Side-chain swaps in a minibinder against a DUF4440 domain-containing protein

Target, a DUF4440 domain-containing protein from Bacteroidales: MYAFLNQVNSQKSFIKSEKYIVLDANTVLYTATSRWETKMKNDSTIVMDPLGMQFLLKKVDNQWRVLSWTE

Starting binder, 91 residues: SPREATKEELEDPAFSNAIKMIRVFQENLLEFLRIAFKEKVTEKEFESLVSFLMKKVKERNIKVSEDQVRNFVEVVVKQAQKLYDYLMRNQ

Predicted structure:
């Protein structure tokens, strides 16, 4: 972990698409796909594309809270 | 029945700020996983992630409460630890 981080020069994350599905009045499924580019100090690039993420949100006491995250 | 969110729903500040917080997490995923993707995350490490995300949301004027941020970090840490346990102990 620490050794890997010492080899990272820069990192960019790009959200490519987003979707918002209302499941009921207080529940939304948020889905995003993204591209990750990690530039290493040796000028190589590690690319993760697509990286999919889903977040379940629930409105509780007039605040939106994240209930879960999955890949 | 499931439907796409309306423009009005997406523009509600309570909702849009929560989404913005999630986007900040996505932009900083490696920083979170560096700390959270392991067998045990200490209380000090958990609090450092809360502080990190709080700082990032404040820098961008994202209007979310500390309680919302703390709840989100808890979800992220639990999922990352679950994945770590699965991958490292089942190999």
């Amino acid at each position: 972990m620490y050794a890997f981080l010492n080899q990272v020069n820069s990192q960019k994350s790009f959200i490519k698409s987003e979707k918002y599905i209302v499941l009921d009045a207080n529940t939304v499924l948020y889905t995003a796909t993204s591209r990750w580019e990690t530039k290493m100090k040796n000028d190589s690039t590690i690319v993760m594309d697509p990286l999919g993420m889903q977040f379940l949100l629930k409105k509780v006491d007039n605040q939106w809270r994240v209930l879960s995250w999955t890949e | 029945s499931p439907r796409e969110a309306t423009k009005e729903e997406l523009e509600d500040p309570a909702f849009s700020n929560a989404i913005k917080m999630i986007r900040v997490f996505q932009e900083n995923l490696l920083e979170f996983l560096r700390i959270a993707f392991k067998e045990k995350v200490t209380e000090k490490e958990f609090e450092s992630l809360v502080s990190f995300l709080m700082k990032k949301v404040k820098e961008r004027n994202i209007k979310v409460s500390e309680d919302q941020v703390r709840n989100f970090v808890e979800v992220v840490v639990k999922q990352a630890q679950k994945l770590y346990d699965y991958l490292m102990r089942n190999q």

The site is mostly β-strand, with aromatic and aliphatic target residues such as Tyr20, Tyr30, Trp36, Met53, Phe55, Val66 and Trp69, and it extends to the target's N-terminal segment. The binder lays its second and fourth helices across this surface, while its N-terminal loop makes backbone hydrogen bonds with target Tyr20 and Val22. All structures and binding changes described here are computational predictions, not experimental observations. Each trial is compared with the baseline, the best design up to that point, and swaps always refer to binder residues.

Trial 1. Isoleucine 19, in the second helix, packs against target Tyr20 and Tyr30. Binding is evaluated for isoleucine 19 to leucine, which is predicted to hurt it. Leucine touches the same two rings, and binder Arg34 gains a hydrogen bond to the backbone of target Val8, so the contacts do not explain the loss. The swap is dropped.

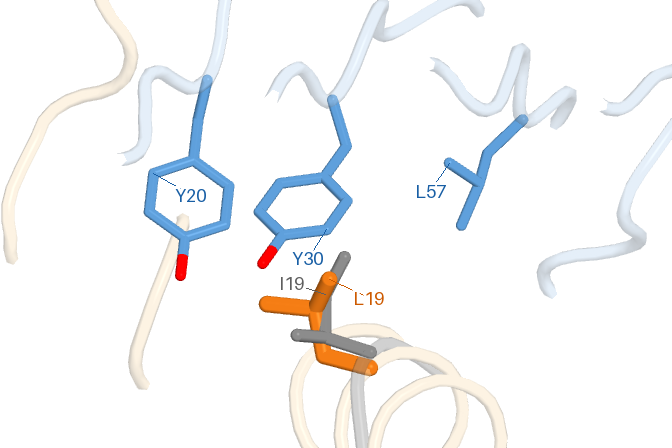
Isoleucine 19 to leucine beside target Tyr20, Tyr30 and Leu57, with the old side chain gray, the new one orange and target residues blue. Only one of the repeated predictions is pictured each time, with dashes for its possible hydrogen bonds; a bond that most other predictions lack is treated as absent in the text.

Trial 2. Leucine 83, in the fourth helix, rests against target Glu71. After the swap of leucine 83 to phenylalanine, predicted binding improves. The ring packs against target Trp36, Met53 and Trp69, and binder Phe37 and Tyr84 now meet target Leu5. A larger, flat hydrophobic side chain probably reaches a nonpolar cluster that leucine could not. This design becomes the baseline.

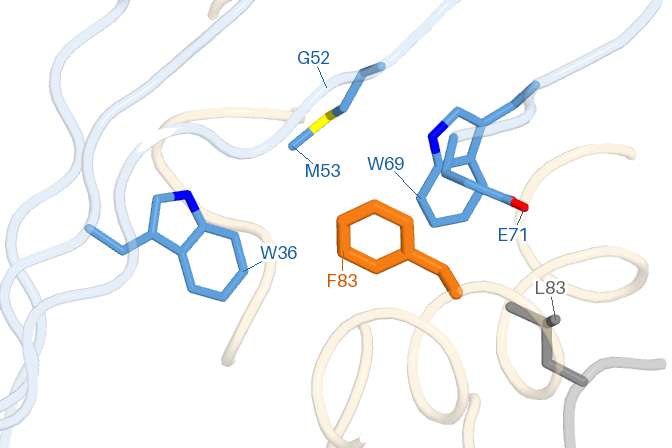
Leucine 83 to phenylalanine near target Trp36, Met53, Trp69 and Glu71, with the old binder laid onto the new pose.

Trial 3. Tyrosine 84, next along the helix, lies against target Leu5. Tyrosine 84 to methionine leaves the binder about equally good in the model. Methionine keeps that contact and adds target Met1 and Phe4, suggesting that a flexible nonpolar chain serves here as well as a ring. The baseline stands.

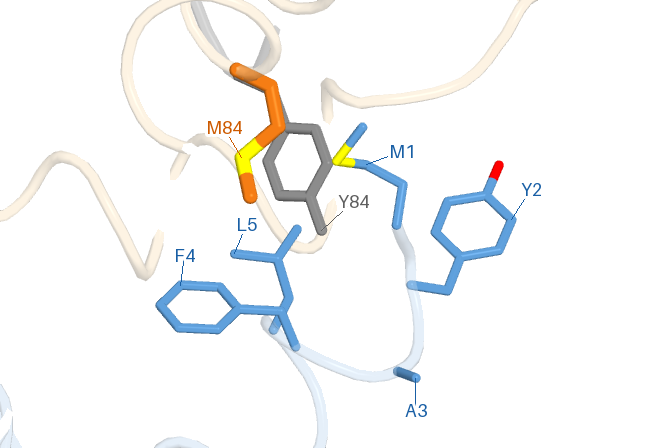
Tyrosine 84 to methionine beside target Met1, Phe4 and Leu5.

Trial 4. The swaps are proline 2 to lysine, leucine 87 to alanine and glutamine 91 to aspartate. Pro2, in the opening loop, contacts target Leu23; near the binder's other end, Leu87 contacts target Trp36 and Leu51, and Gln91 target Phe4 and Met48. With all three, the binder ends up weaker in the prediction. Lys2 adds target Ile21, but Ala87 only grazes target Met1, Asp91 has no lasting partner, and binder Phe83 loses target Met53. Thinner packing at the C-terminal end is a plausible cause, though no swap is isolated. None is kept.

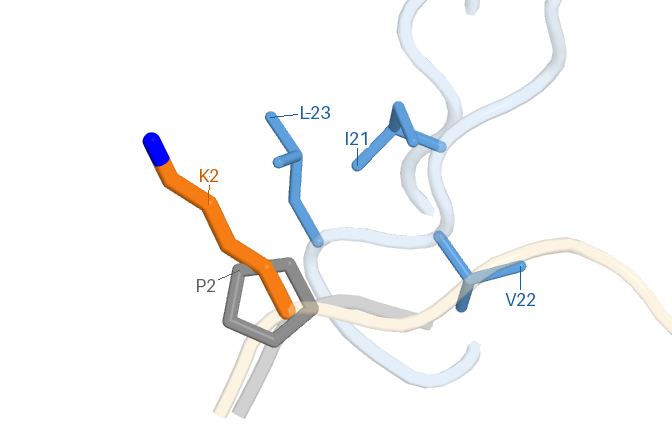
Proline 2 to lysine beside target Ile21, Val22 and Leu23.

Trial 5. Asparagine 71, in the fourth helix, hydrogen-bonds to the backbone of target Val66. Carrying asparagine 71 to serine, the binder is essentially unchanged in predicted binding. The shorter serine only brushes target Arg65 and Val66, so the hydrogen bond seems to contribute little. The swap is not retained.

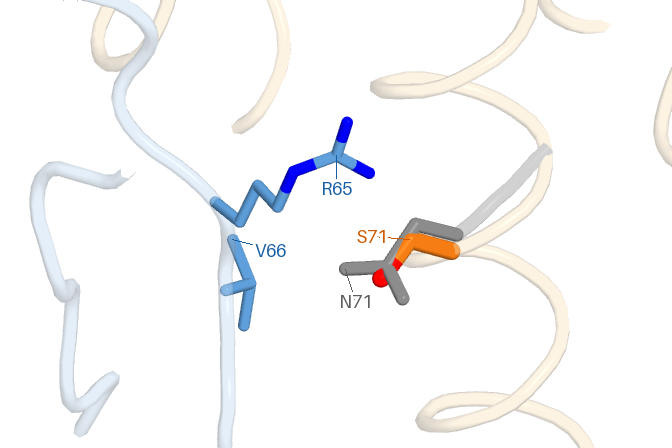
Asparagine 71 to serine near target Arg65 and Val66.

Trial 6. This trial combines arginine 3 to alanine, arginine 34 to glutamine and phenylalanine 83 to histidine. Arg3 packs and pairs backbones with target Val22, Arg34 bonds to the backbone of target Val8, and Phe83 sits against target Trp36, Met53 and Trp69. The combination is predicted to hurt binding severely. Ala3 preserves only the backbone pairing, Gln34 hardly reaches target Leu5, and His83 merely grazes target Glu71. Binder Tyr84 and Tyr86 also lose contacts. A smaller, polar ring probably suits the nonpolar cluster poorly, consistent with trial 2, but the other swaps may contribute. All are discarded.

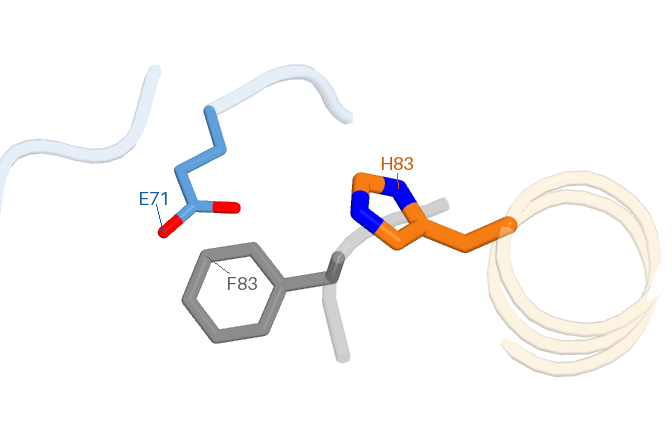
Phenylalanine 83 to histidine near target Glu71, with the old binder laid onto the new pose.

Trial 7. The swaps are glutamine 26 to tyrosine, valine 75 to methionine and leucine 87 to valine. Gln26, in the second helix, bonds to target Tyr30 and packs against target Met53 and Phe55; Val75, in the fourth, covers target Val66 through Trp69; Leu87 contacts target Trp36 and Leu51. Modelled binding deteriorates. Tyr26 hydrogen-bonds to target Ser34 and Trp36, but Met75 gives up target Leu67, Val87 has no stable contact, and binder Phe83 parts from target Met53 and Trp69. The lost packing may outweigh the new bonds. The baseline is kept.

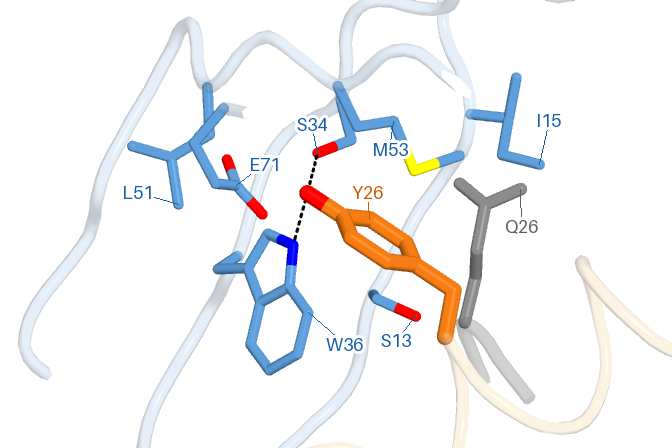
Glutamine 26 to tyrosine near target Ser34, Trp36 and Met53.

Trial 8. In the baseline, asparagine 71 still bonds to the backbone of target Val66. Asparagine 71 to valine leaves the binder equally good by prediction. Valine lies against target Arg65 instead, and binder Gln26 loses its bond to target Tyr30. Since serine and valine both serve, position 71 appears undemanding. The swap is set aside.

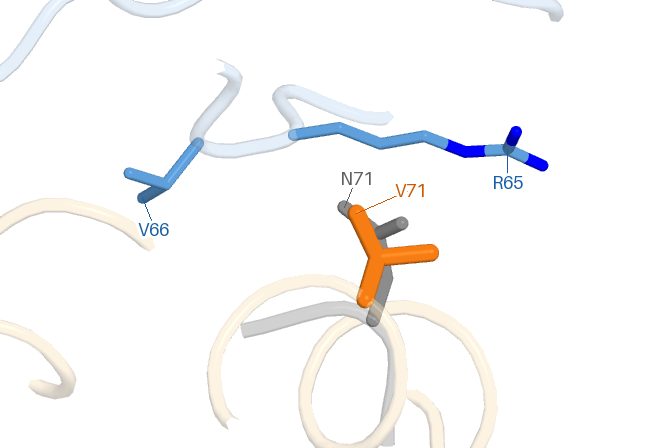
Asparagine 71 to valine beside target Arg65 and Val66.

Trial 9. Three swaps fall in the second helix and the loop after it: leucine 30 to tyrosine, arginine 34 to lysine and phenylalanine 37 to valine. Leu30 contacts target Val8, Gln11 and Trp36, Arg34 bonds to the backbone of target Val8, and Phe37 contacts target Tyr2 and Leu5. With these swaps the binder ends up stronger in the model. Binder Tyr30 keeps the leucine's partners, adds target Phe4, Leu5 and Thr38, and hydrogen-bonds to target Trp36 and Thr38. Lys34 lies against target Leu5 and Val37 against target Tyr2, while the backbone at binder positions 26, 27, 29 and 30 bonds to target Gln11. A ring with a polar tip plausibly suits this mixed surface, although its effect is not separated from the others. All three enter the baseline.

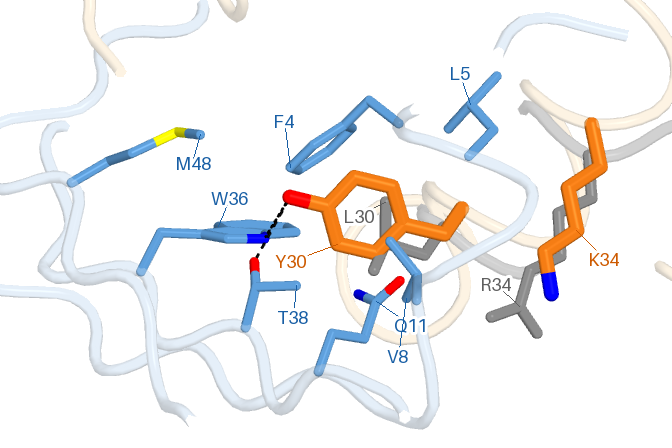
Leucine 30 to tyrosine and arginine 34 to lysine near target Phe4, Leu5, Val8, Gln11, Trp36 and Thr38.

Trial 10. The second helix receives alanine 18 to arginine, arginine 23 to leucine and glutamate 27 to aspartate. Ala18 lightly touches target Leu57 and Trp64, Arg23 forms a salt bridge with target Glu18 and a hydrogen bond with target Tyr20, and the Glu27 backbone bonds to target Gln11. Carrying these, the binder is greatly impaired in predicted binding. Arg18 packs against target Trp64 and bonds to its backbone, Asp27 adds a bond to target Ser13, and Leu23 trades both polar links for contact with target Ile15. Binder Ile22 also loses target Tyr30. The missing salt bridge or crowding at position 18 could be responsible. None is carried forward.

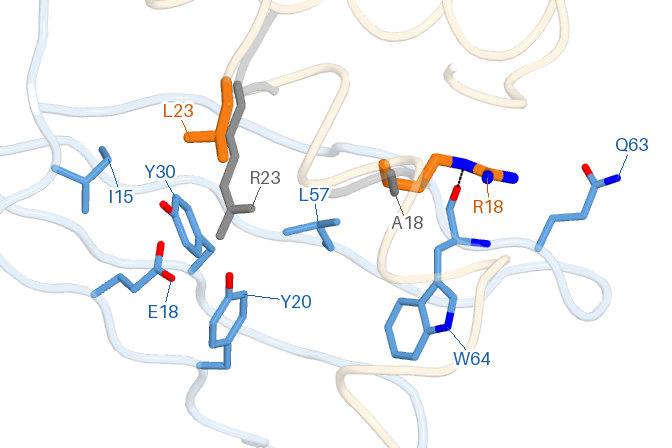
Arginine 23 to leucine and alanine 18 to arginine near target Ile15, Glu18, Tyr20, Leu57 and Trp64.

Trial 11. Leucine 29, in the second helix, packs against target Trp36, Met53 and Trp69, and its backbone bonds to target Gln11. Leucine 29 to glycine is predicted neither to help nor to hurt binding. Only the backbone bond survives, while binder Arg23 and Gln26 pick up target Ile15. The contacts do not readily explain why losing so much hydrophobic packing is tolerated. The baseline stays.

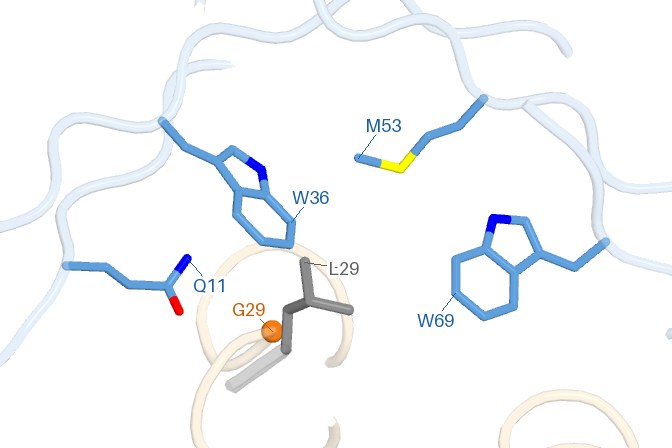
Leucine 29 to glycine near target Gln11, Trp36, Met53 and Trp69.

Trial 12. The swaps are arginine 23 to lysine, glutamine 81 to proline and tyrosine 86 to lysine. Arg23 engages target Glu18 and Tyr20; in the fourth helix, Gln81 bonds to target Tyr2, and Tyr86 contacts target Leu51 and Glu71 and bonds to the backbone of target Gly52. Computed binding remains comparable. Lys23 retains the salt bridge, Pro81 has no lasting contact, and Lys86 keeps only target Glu71. A positive charge may be enough at position 23, and the lost hydrogen bonds appear dispensable. The swaps are not adopted.

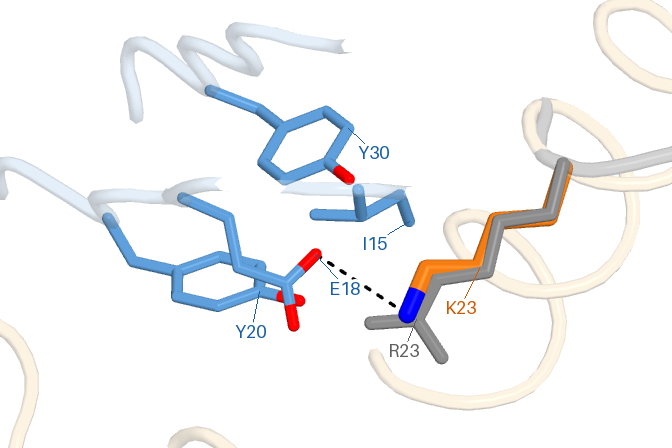
Arginine 23 to lysine near target Ile15, Glu18, Tyr20 and Tyr30.

Trial 13. Alanine 18 makes only light contact with target Leu57 and Trp64. Alanine 18 to proline leaves the binder much weaker in the prediction. Proline packs against target Trp64, but the backbone bonds from binder positions 26, 27 and 29 to target Gln11 disappear. Proline lacks the amide hydrogen that a helix uses and may distort this one. Together with trial 10, this suggests that the position prefers a small, helix-friendly residue. The swap is dropped.

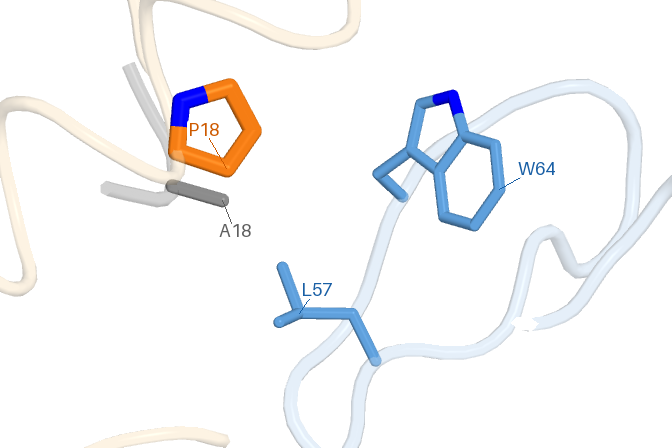
Alanine 18 to proline beside target Leu57 and Trp64.

Trial 14. Tyrosine 86 lies against target Leu51 and Glu71 and bonds to the backbone of target Gly52. Swap tyrosine 86 to serine and the binder is expected to bind just like the baseline. Serine hydrogen-bonds to target Glu71, and binder Leu87 gains target Met48. As with lysine in trial 12, the ring seems unnecessary. The baseline is unchanged.

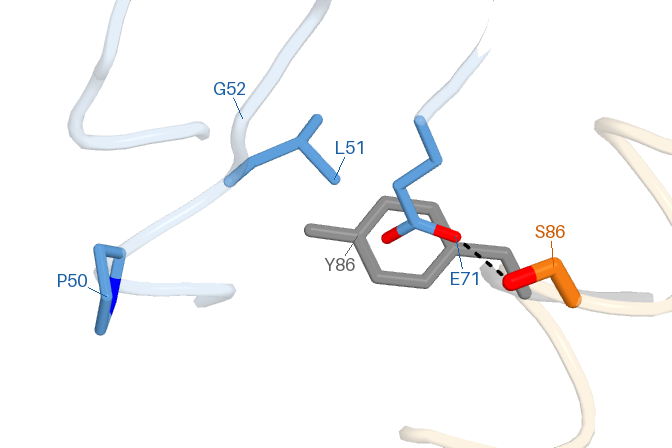
Tyrosine 86 to serine near target Pro50, Leu51, Gly52 and Glu71.

Trial 15. This trial makes lysine 34 to arginine, valine 37 to methionine and glutamine 81 to methionine. Lys34 contacts target Leu5, Val37 packs against target Tyr2, and Gln81 bonds to that same tyrosine. Carrying all three, the binder is about unchanged in modelled binding. Arg34 adds bonds to the backbone of target Leu5 and Val8, Met37 shifts to target Met1, and Met81 finds no steady partner. The target's N-terminus seems to accept several arrangements, which hints that position 30 mattered most in trial 9. None is kept.

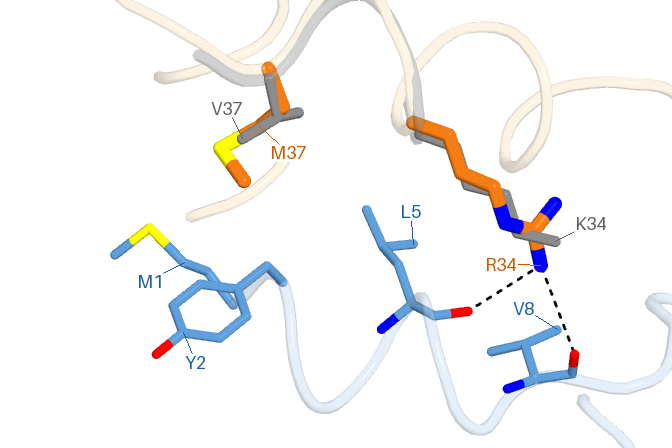
Lysine 34 to arginine and valine 37 to methionine near target Met1, Tyr2, Leu5 and Val8.

Trial 16. Alanine 14, early in the second helix, skims target Asn62 and Trp64. Binding is evaluated for alanine 14 to asparagine, which makes no clear predicted difference. Asparagine bonds to the backbone of target Asn62, while binder Tyr30 loses its packing against target Trp36. A hydrogen bond at the margin probably gains little over bonding to water. The baseline stands.

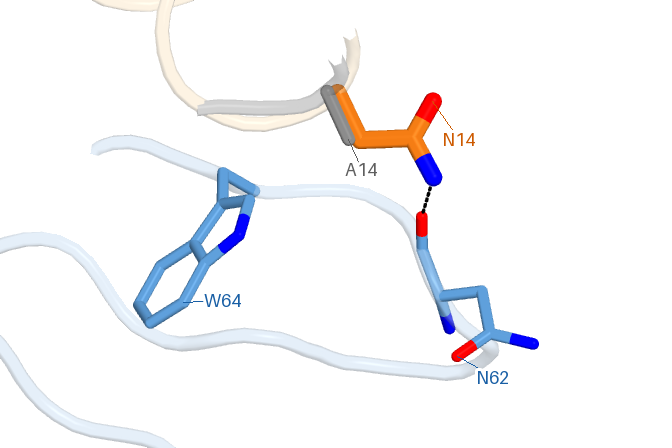
Alanine 14 to asparagine beside target Asn62 and Trp64.

Trial 17. Arginine 89, late in the fourth helix, forms a salt bridge with target Glu71. After arginine 89 to glutamate, predicted binding remains comparable. The glutamate makes no persistent target contact. The bridge is probably exposed enough to be worth little, and a like charge may simply turn away. The swap is not retained.

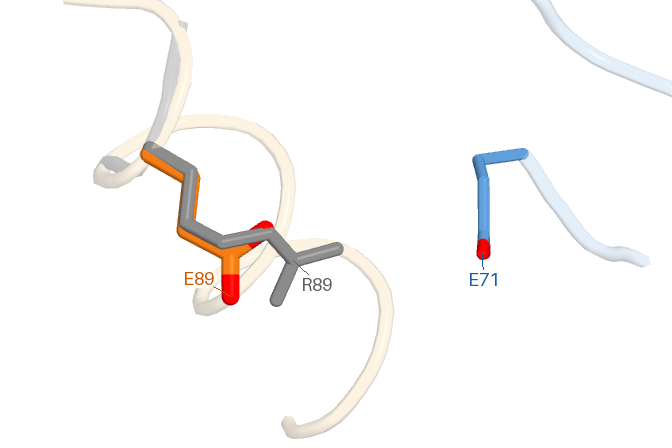
Arginine 89 to glutamate near target Glu71.

Trial 18. The swaps are phenylalanine 15 to methionine, alanine 80 to valine and leucine 87 to tryptophan. Phe15, in the second helix, packs against target Tyr20, Val28 and Trp64; in the fourth, Ala80 grazes target Trp69 and Leu87 contacts target Leu51. Together the swaps leave the binder far weaker in the model. Met15 loses target Tyr20, Val80 packs against target Trp69, and Trp87 contacts target Met1 instead of Leu51. Binder Leu29 loses target Trp69, and the backbone at positions 26 and 29 releases target Gln11. The missing ring or the added bulk may unseat the helices, but the causes cannot be separated. All are discarded.

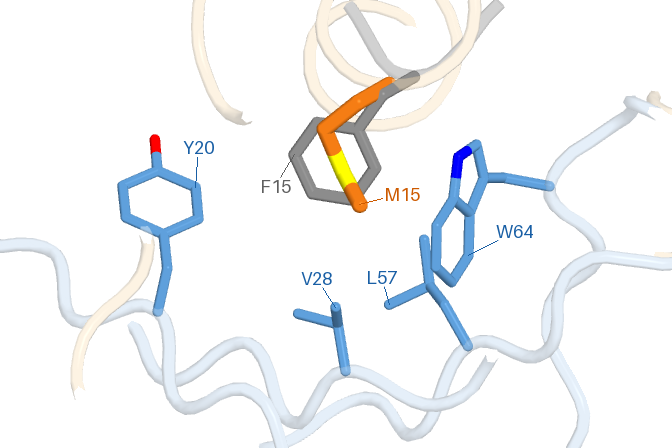
Phenylalanine 15 to methionine near target Tyr20, Val28, Leu57 and Trp64.

The best design is that of trial 9, carrying leucine 30 to tyrosine, arginine 34 to lysine, phenylalanine 37 to valine and leucine 83 to phenylalanine. It is predicted to bind better than the start, with a confidently modelled interface.

Final binder: SPREATKEELEDPAFSNAIKMIRVFQENLYEFLKIAVKEKVTEKEFESLVSFLMKKVKERNIKVSEDQVRNFVEVVVKQAQKFYDYLMRNQ

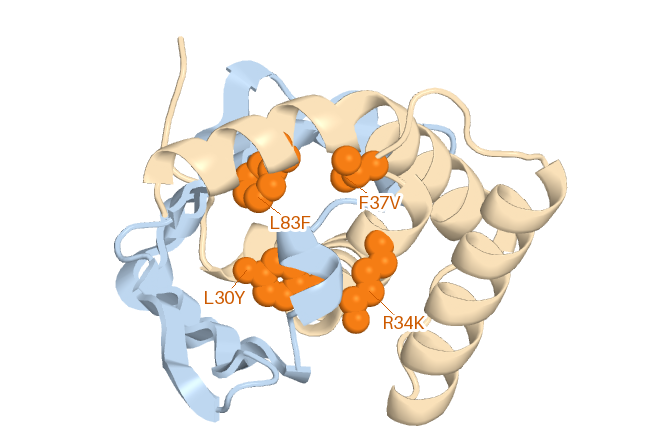
The whole final complex, with the target pale blue, the binder pale orange and the side chains that differ from the start as orange spheres.

The predictions favor aromatic side chains on either side of target Trp36. The clearest case is phenylalanine at binder position 83, which in the final design meets target Leu51, Met53 and Trp69. Tyrosine at position 30, reaching from target Phe4 and Leu5 to Trp36 and Thr38, is supported as part of a combined swap. The model also prefers isoleucine to leucine at 19 and alanine to proline at 18. Combined trials suggest, less firmly, keeping phenylalanine at 15, a positive charge at 23 facing target Glu18, and leucine at 87. Binder Ile22, Phe25 and Phe72 cover target Phe55 in the final design, but their importance is untested.

Binder positions 14, 29, 71, 81, 84, 86 and 89 tolerate the swaps tried, as do 34 and 37 in trial 15, and adding or removing peripheral polar contacts makes little predicted difference. The predictions argue against proline at 18 and, more tentatively, against a bulky residue there, a polar ring at 83, or a residue much smaller or larger than leucine at 87.